# Minibinder variants against a DUF2958 domain-containing protein

The target is a DUF2958 domain-containing protein from Caulobacteraceae.

Target sequence: MSLRFTVRQLARLHKNWAAMEAARETGGAFDPEPVVKVFTPDAGATWLIAAACPEGRLAFGVADLGQGFVEVGDVDLHELAAVRGRLGLPVEIDRWFRADRSLWTYQRQGAATGRLIT

Starting binder sequence: SEEKAEAMEELLALLKEAIDNEDEERAREAARKMKEYPPVELVKFVALNILRHYFSPERGKFFREVLMEELQ

Predicted complex (target, then binder):
Amino acid sequence: MSLRFTVRQLARLHKNWAAMEAARETGGAFDPEPVVKVFTPDAGATWLIAAACPEGRLAFGVADLGQGFVEVGDVDLHELAAVRGRLGLPVEIDRWFRADRSLWTYQRQGAATGRLIT
Amino acid sequence: SEEKAEAMEELLALLKEAIDNEDEERAREAARKMKEYPPVELVKFVALNILRHYFSPERGKFFREVLMEELQ
């Protein structure tokens, strides 16, 4: 089963993608609340996705791959959907996630502690 | 292996359904079957990870104790 965002999640992700592109053109800030949390049930990785391209492949967010680094950057959603952990389990969407911080606040706090706290 | 992963996915689906329905006994049954997939430390990690990420903090807290008893 591939990653399936809800219609409401996709609308937010697409709106944030447009805002991100506009900010890049103007040199403005882009620091929304993440929309979706994806995690590996059988590994130590977590992604908070803040924006996604309407074409459905490129996304942007903060990731903790379980190695002590919490980094903001591009995410390839096809590659994310293919990630498997130690039991070969697919990634899952956390249905209870609600952002309580902006994207860069998540990153700063994660970098300070070495893990993304959601 | 692929067969092992598919079996574990099915057991996790049963576990999630049991916890959604607050069915402690079915949650325990799913956990017992998951133990058939050593090592048990990995199974414990997976169960705890699901509780942490997939369920509300309140429900996750209750079922954490239930699952740790079964996965001993």

All structures here are computed models, and every effect on binding is a prediction, not a measurement.

## Glutamate 9 to valine, histidine 53 to aspartate

The first mutant changes binder glutamate 9 to valine and histidine 53 to aspartate, and the predicted effect is highly unfavorable for binding. In the starting design, which serves as the reference, Glu9 rests against target Pro90, while His53 hydrogen-bonds to target Lys37 and lies against Lys37 and Phe39. The mutant cannot be placed reliably on the target. Losing the histidine ring may matter, but neither replacement can be singled out, and neither is kept.

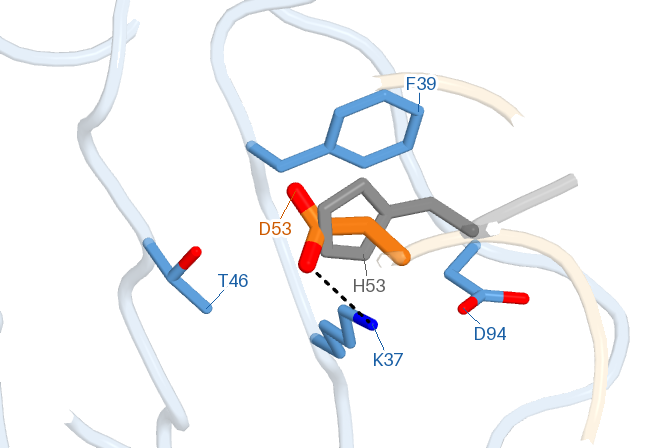
Binder histidine 53 to aspartate, with the old side chain gray, the new one orange, and target Lys37, Phe39, Thr46 and Asp94 blue. Dashes in these pictures mark polar contacts in a single prediction; a bond that most other predictions lack is treated as absent in the text.

## Proline 38 to alanine, leucine 42 to aspartate

The predicted affinity conferred by proline 38 to alanine with leucine 42 to aspartate far exceeds that of the reference. Leu42, on binder helix 3, lies against target Arg86 and Leu87. Aspartate keeps the Leu87 contact and forms a salt bridge with Arg86, a plausible advantage over a nonpolar side chain. In the preceding binder loop, Ala38 reaches target Leu87, where proline had no consistent contact. Either replacement may help, although binder Met8 loses touch with target Leu89. This mutant becomes the reference.

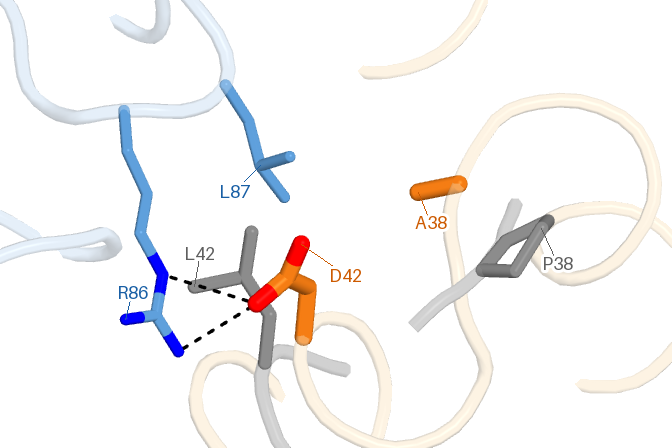
Leucine 42 to aspartate and proline 38 to alanine, beside target Arg86 and Leu87.

## Glutamate 9 to aspartate, tyrosine 54 to asparagine

As a variant of the reference, glutamate 9 to aspartate with tyrosine 54 to asparagine is predicted to be a stronger binder. Tyr54, ending binder helix 3, spreads over target Phe39 and the strand from Glu92 to Trp96. The smaller Asn54 retains the Phe39 contact and a hydrogen bond to Glu92, and bonds to the target's Arg95 backbone. Binder His53 and Ser56 now reach target Asp94 and Trp96, respectively, so removing the ring may let its neighbors settle closer. Asp9 touches target Leu89 and Pro90 but sits near the like charge of Glu92. Both replacements carry forward.

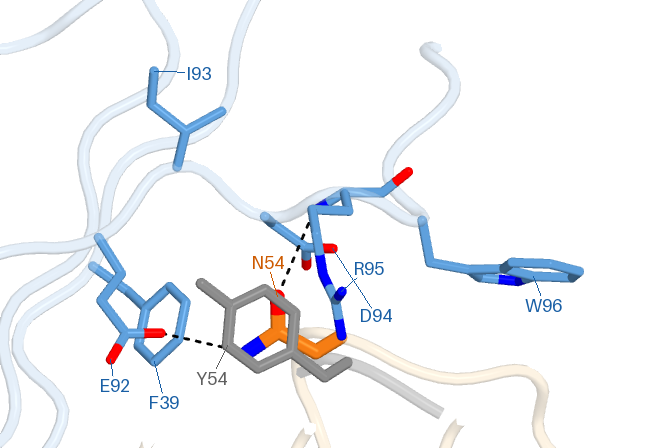
Tyrosine 54 to asparagine, with target Phe39 and Glu92 through Trp96.

## Aspartate 9 to glutamate, phenylalanine 55 to tyrosine

With aspartate 9 to glutamate and phenylalanine 55 to tyrosine, computed affinity comes out ahead of the reference. The restored Glu9 contacts target Pro90, giving up Leu89 and the close approach to Glu92. In the binder loop, Phe55 only grazes target Arg95 and Trp96, whereas tyrosine, with its added hydroxyl, hydrogen-bonds to Arg95. The new bond and reduced repulsion could each contribute. This mutant is the new reference.

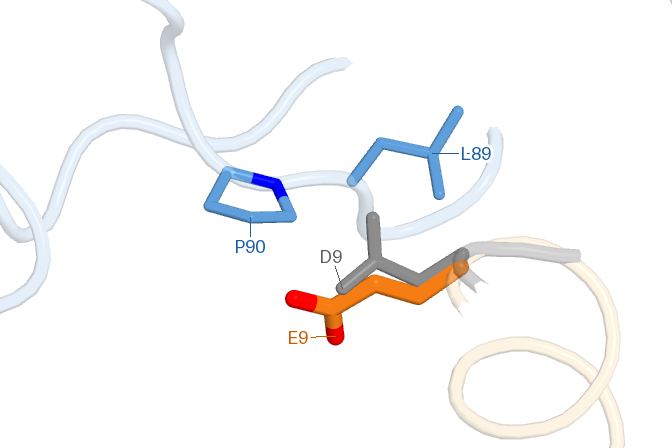
Aspartate 9 to glutamate, beside target Leu89 and Pro90.

## Alanine 38 to lysine, histidine 53 to isoleucine

Changing alanine 38 to lysine and histidine 53 to isoleucine has a strongly unfavorable predicted effect on binding. No dependable bound arrangement emerges. In the reference, Ala38 touches target Leu87 and His53 engages target Lys37 and Phe39. Isoleucine cannot supply histidine's hydrogen bond, and lysine may be unwelcome near the loop bearing target Arg86, but both explanations are conjecture. The reference stands.

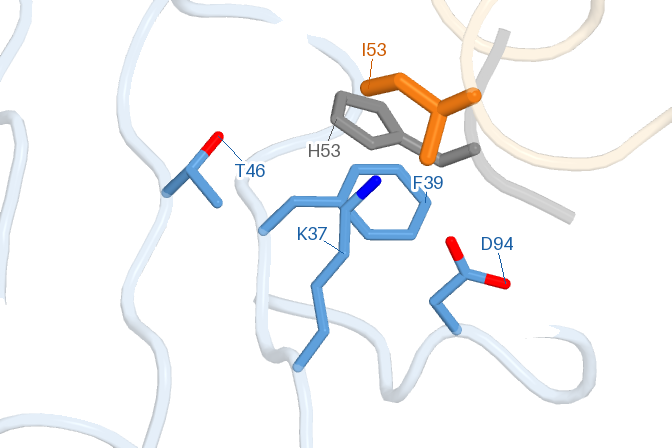
Histidine 53 to isoleucine, with target Lys37, Phe39, Thr46 and Asp94.

## Alanine 5 to glycine, phenylalanine 45 to arginine

The affinity expected from alanine 5 to glycine with phenylalanine 45 to arginine trails the reference by a wide margin. Binder Ala5 sits against target Gly88, while glycine only brushes Leu87 and Leu89. Binder Phe45 covers target Asp42, Ala43 and Arg86, while arginine scarcely reaches Pro41. Binder Asn49 also loses its bond to the target's Thr40 backbone. Poorer packing on both target loops probably explains the decline, and the pair is dropped.

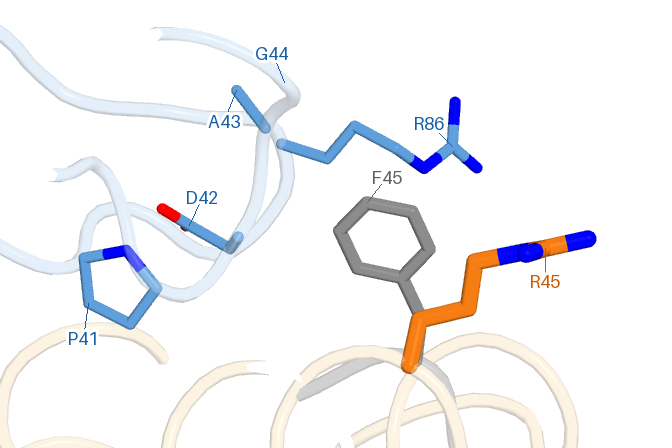
Phenylalanine 45 to arginine, with target Pro41 through Gly44 and Arg86.

## Glutamate 9 to aspartate, aspartate 20 to asparagine

The mutant combining glutamate 9 to aspartate and aspartate 20 to asparagine is modeled as a much weaker binder than the reference. Asp9 still touches target Pro90, but neutral Asn20 forfeits the salt bridge to target Arg95. Binder Asn54 trades its bond to Arg95 for one to target Trp96, Tyr55 releases Arg95, and Ser56 leaves Trp96. The charge at binder position 20 may help hold Arg95 in place for its other partners. Neither replacement is retained.

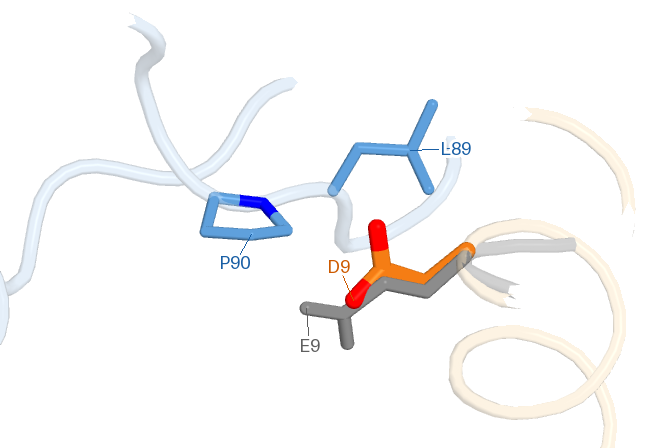
Glutamate 9 to aspartate, beside target Leu89 and Pro90.

## Leucine 12 to isoleucine, asparagine 49 to aspartate

Set against the reference, the predicted affinity of leucine 12 to isoleucine with asparagine 49 to aspartate comes out far behind. Binder Asn49 hydrogen-bonds to the backbone of target Thr40, Pro41 and Ala43. Aspartate stays against Pro41 but loses those bonds, probably because it lacks the amide that donates hydrogens to backbone carbonyls. On binder helix 1, position 12 shifts from target Pro41 to Leu89, which may add to the cost. The reference is unchanged.

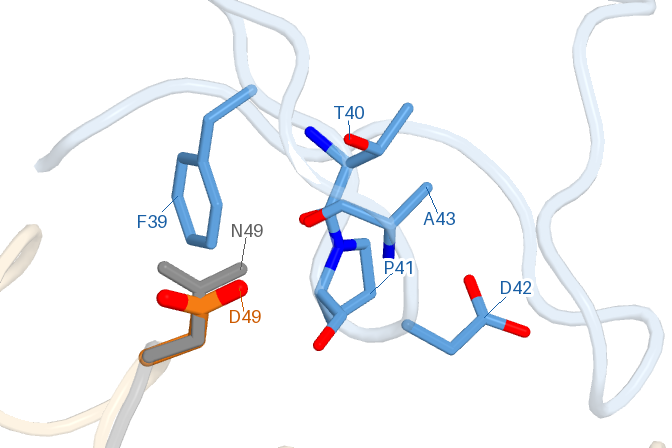
Asparagine 49 to aspartate, with target Phe39 through Ala43.

## Lysine 16 to isoleucine, phenylalanine 45 to arginine

For lysine 16 to isoleucine with phenylalanine 45 to arginine, the computed effect on binding is very unfavorable. Binder Lys16 forms a salt bridge with target Glu92, whereas uncharged isoleucine merely skims Glu92 and Arg95. Arg45 makes no lasting contact in place of the phenylalanine packing, and binder Asn54 loses its bond to the target's Arg95 backbone. Both replacements remove interactions, so either could be responsible, and both are set aside.

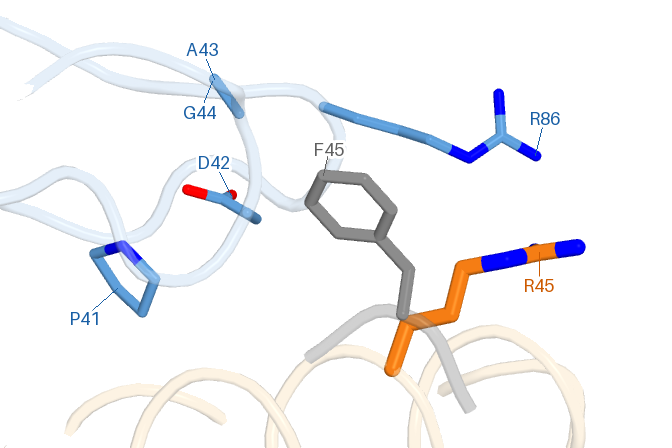
Phenylalanine 45 to arginine, near target Pro41, Asp42, Ala43 and Arg86.

## Valine 46 to tryptophan, asparagine 49 to isoleucine

The modeled affinity conferred by valine 46 to tryptophan with asparagine 49 to isoleucine falls far short of the reference. Binder Val46 normally fits among target Pro41, Asp42 and Leu89, one helical turn from Asn49. The mutant has no trustworthy placement, so its contacts are unknown. Tryptophan may be too large for that space, and an isoleucine side chain cannot hydrogen-bond to the target backbone. Neither carries forward.

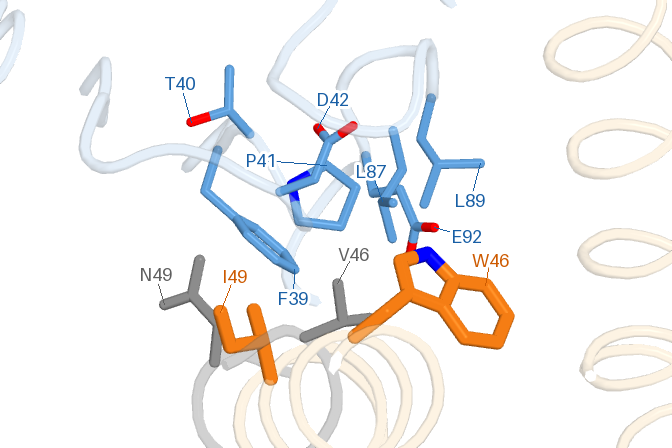
Asparagine 49 to isoleucine and valine 46 to tryptophan, with target Phe39 through Asp42, Leu87 and Leu89.

## Leucine 12 to isoleucine, aspartate 20 to glutamate

As a variant of the reference, leucine 12 to isoleucine with aspartate 20 to glutamate is a weaker predicted binder. Ile12 leaves target Pro41 and only grazes Leu89 and Glu92. Glu20 keeps the negative charge yet loses the salt bridge to target Arg95, and binder Asn54 and Tyr55 lose their bonds to that arginine. Binder Arg52 also approaches the like-charged target Arg115. Length appears to matter alongside charge at position 20. The reference stays.

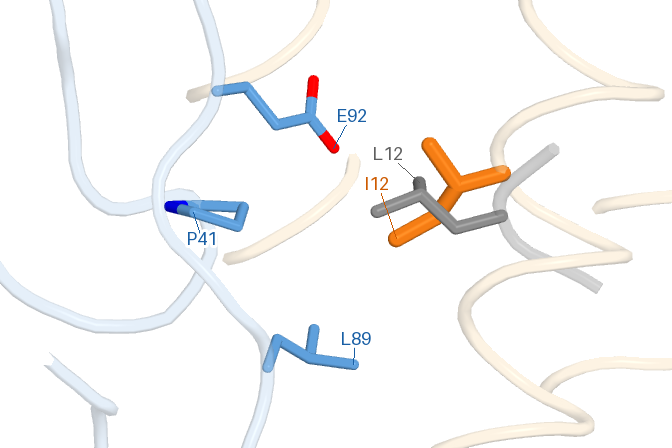
Leucine 12 to isoleucine, with target Pro41, Leu89 and Glu92.

## Lysine 16 to arginine, valine 46 to isoleucine

With lysine 16 to arginine and valine 46 to isoleucine, expected affinity comes out far behind the reference. Arg16 preserves the salt bridge to target Glu92 but brings its positive charge near target Arg95. Ile46 keeps contact with target Asp42 and Leu89 and loses Pro41. Repulsion and a poorer fit could both contribute, suggesting little tolerance for even modest enlargement. The pair is not kept.

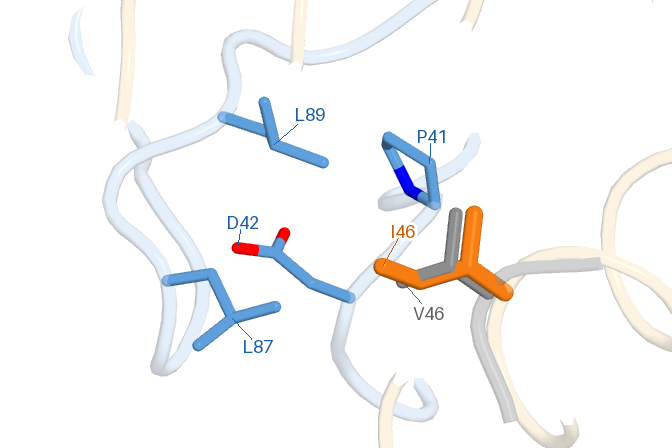
Valine 46 to isoleucine, among target Pro41, Asp42, Leu87 and Leu89.

## Alanine 5 to serine, aspartate 42 to asparagine

This mutant changes alanine 5 to serine and binder aspartate 42 to asparagine, with a predicted effect that is unfavorable for binding. Ser5 stays against target Gly88 and adds a hydrogen bond to the Leu87 backbone. Asn42 still touches target Leu87 but gives up the salt bridge to Arg86. The lost charge pairing seems to outweigh the added bond, and the reference holds.

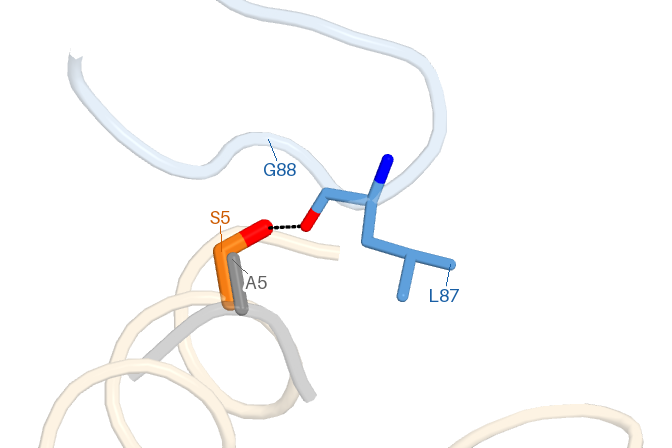
Alanine 5 to serine, beside target Leu87 and Gly88.

## Leucine 12 to isoleucine, aspartate 20 to proline

The computed affinity from leucine 12 to isoleucine with aspartate 20 to proline lies far below that of the reference. Ile12 exchanges target Pro41 for Leu89. Target Arg95 loses its salt bridge and its bonds to binder Asn54 and Tyr55, while binder Arg52 nears target Arg115. The mutant pairing Ile12 with Glu20 has similar losses but suffers less, so proline may also distort binder helix 1. Both replacements are dropped.

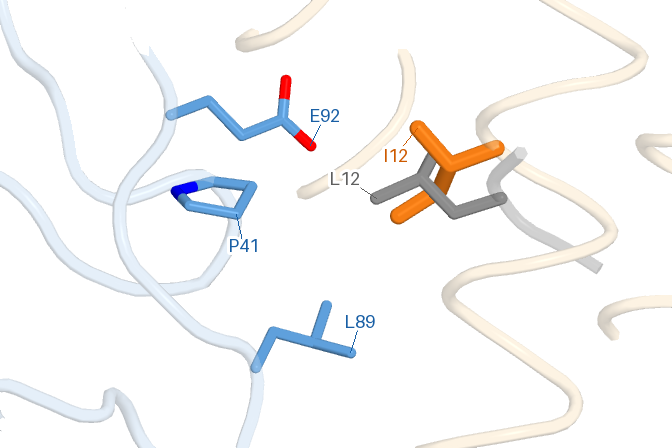
Leucine 12 to isoleucine, near target Pro41, Leu89 and Glu92.

## Glutamate 9 to isoleucine, serine 56 to glutamate

Glutamate 9 to isoleucine with serine 56 to glutamate is predicted to make a weaker binder than the reference. Both positions keep their target partners, Pro90 and Trp96 respectively. Binder Asn54 loses its bond to the target's Arg95 backbone and gains bonds to Glu92 and Trp96. These contacts do not clearly explain the decline. The reference remains in place.

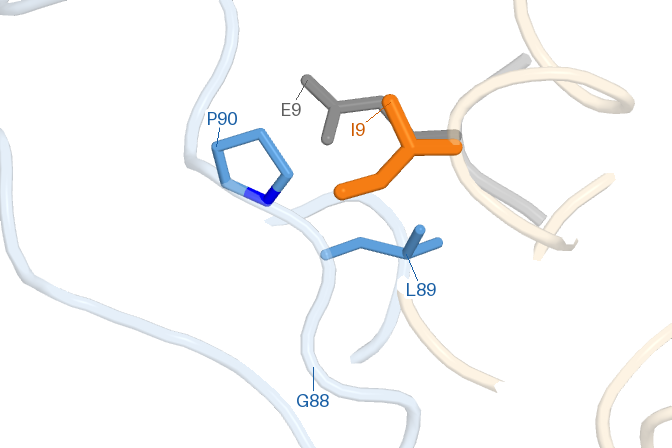
Glutamate 9 to isoleucine, with target Gly88, Leu89 and Pro90.

## Lysine 16 to valine, asparagine 49 to leucine

Against the reference, the modeled affinity of lysine 16 to valine with asparagine 49 to leucine comes out far behind. The mutant's position on the target is uncertain. These hydrocarbon side chains can reproduce neither the salt bridge to target Glu92 nor the bonds to the backbone around target Pro41, a likely reason for the result. Neither is adopted.

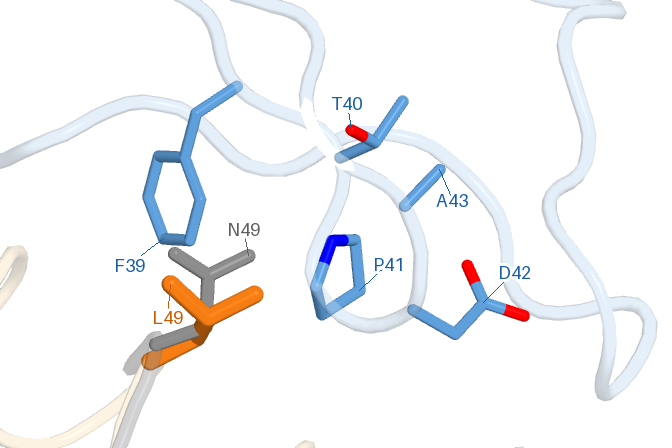
Asparagine 49 to leucine, with target Phe39 through Ala43.

## Glutamate 9 to lysine, leucine 12 to histidine

The predicted effect of glutamate 9 to lysine with leucine 12 to histidine is strongly unfavorable for binding. Both residues keep their target partners and add Leu89, and binder His12 and Asn54 gain hydrogen bonds to target Glu92. Elsewhere, binder Ala5 loses target Gly88, binder Val46 loses target Pro41, and binder Arg52 approaches target Arg115. A polar ring amid nonpolar packing may shift the binder, though the lysine could also contribute. The reference is retained.

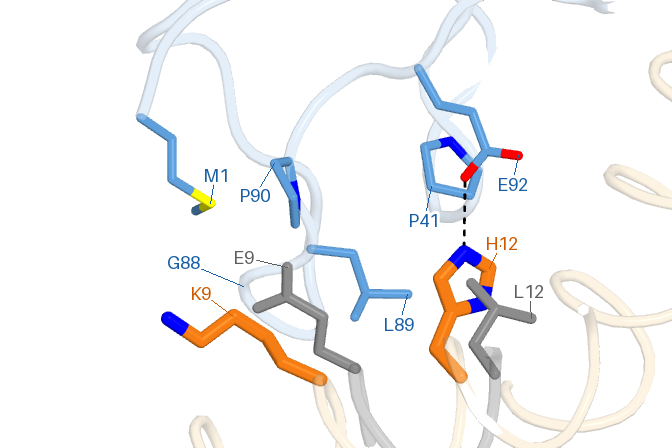
Leucine 12 to histidine and glutamate 9 to lysine, with target Pro41, Gly88, Leu89, Pro90 and Glu92.

## Proline 38 to alanine, leucine 42 to aspartate, tyrosine 54 to asparagine, phenylalanine 55 to tyrosine

The best design overall carries these four replacements. It is predicted to bind far better than the starting design, and its interface is modeled with confidence.

Final binder sequence: SEEKAEAMEELLALLKEAIDNEDEERAREAARKMKEYAPVEDVKFVALNILRHNYSPERGKFFREVLMEELQ

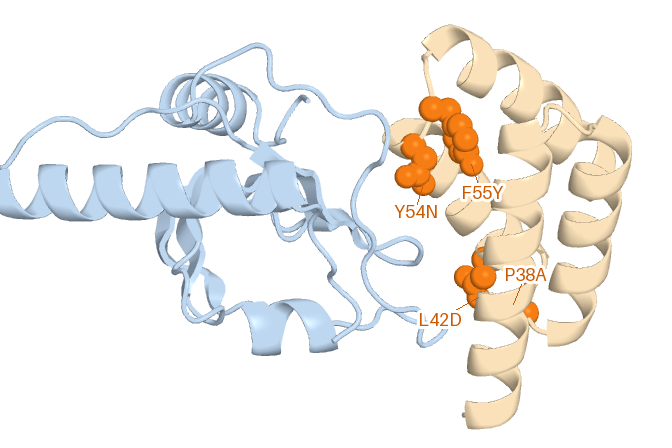
The final complex, with the target pale blue, the binder pale orange, and side chains that differ from the start as orange spheres.

The predictions favor a binder that matches the target's charges: Lys16 for target Glu92, Asp20 for target Arg95, and Asp42 for target Arg86. On helix 3, they favor the Asn49 amide against the backbone around target Pro41, His53 against target Lys37 and Phe39, and a compact Asn54, followed by Tyr55 to bond with target Arg95. Preferred packing comes from binder Leu12, aromatic Phe45 and small Val46 around the target's Pro41 loop, with binder Ala5, Glu9 and Ala38 along the loop from target Leu87 to Pro90. Binder Ser56 and Pro57 rest against target Trp96.

Because replacements come in pairs, these individual preferences remain inferences. The predictions argue against neutralizing or lengthening the salt-bridge partners at binder positions 16 and 20, removing the charge at 42, placing acidic or aliphatic residues at 49 or 53, putting arginine at 45, and reshaping the side chains at 12 or 46.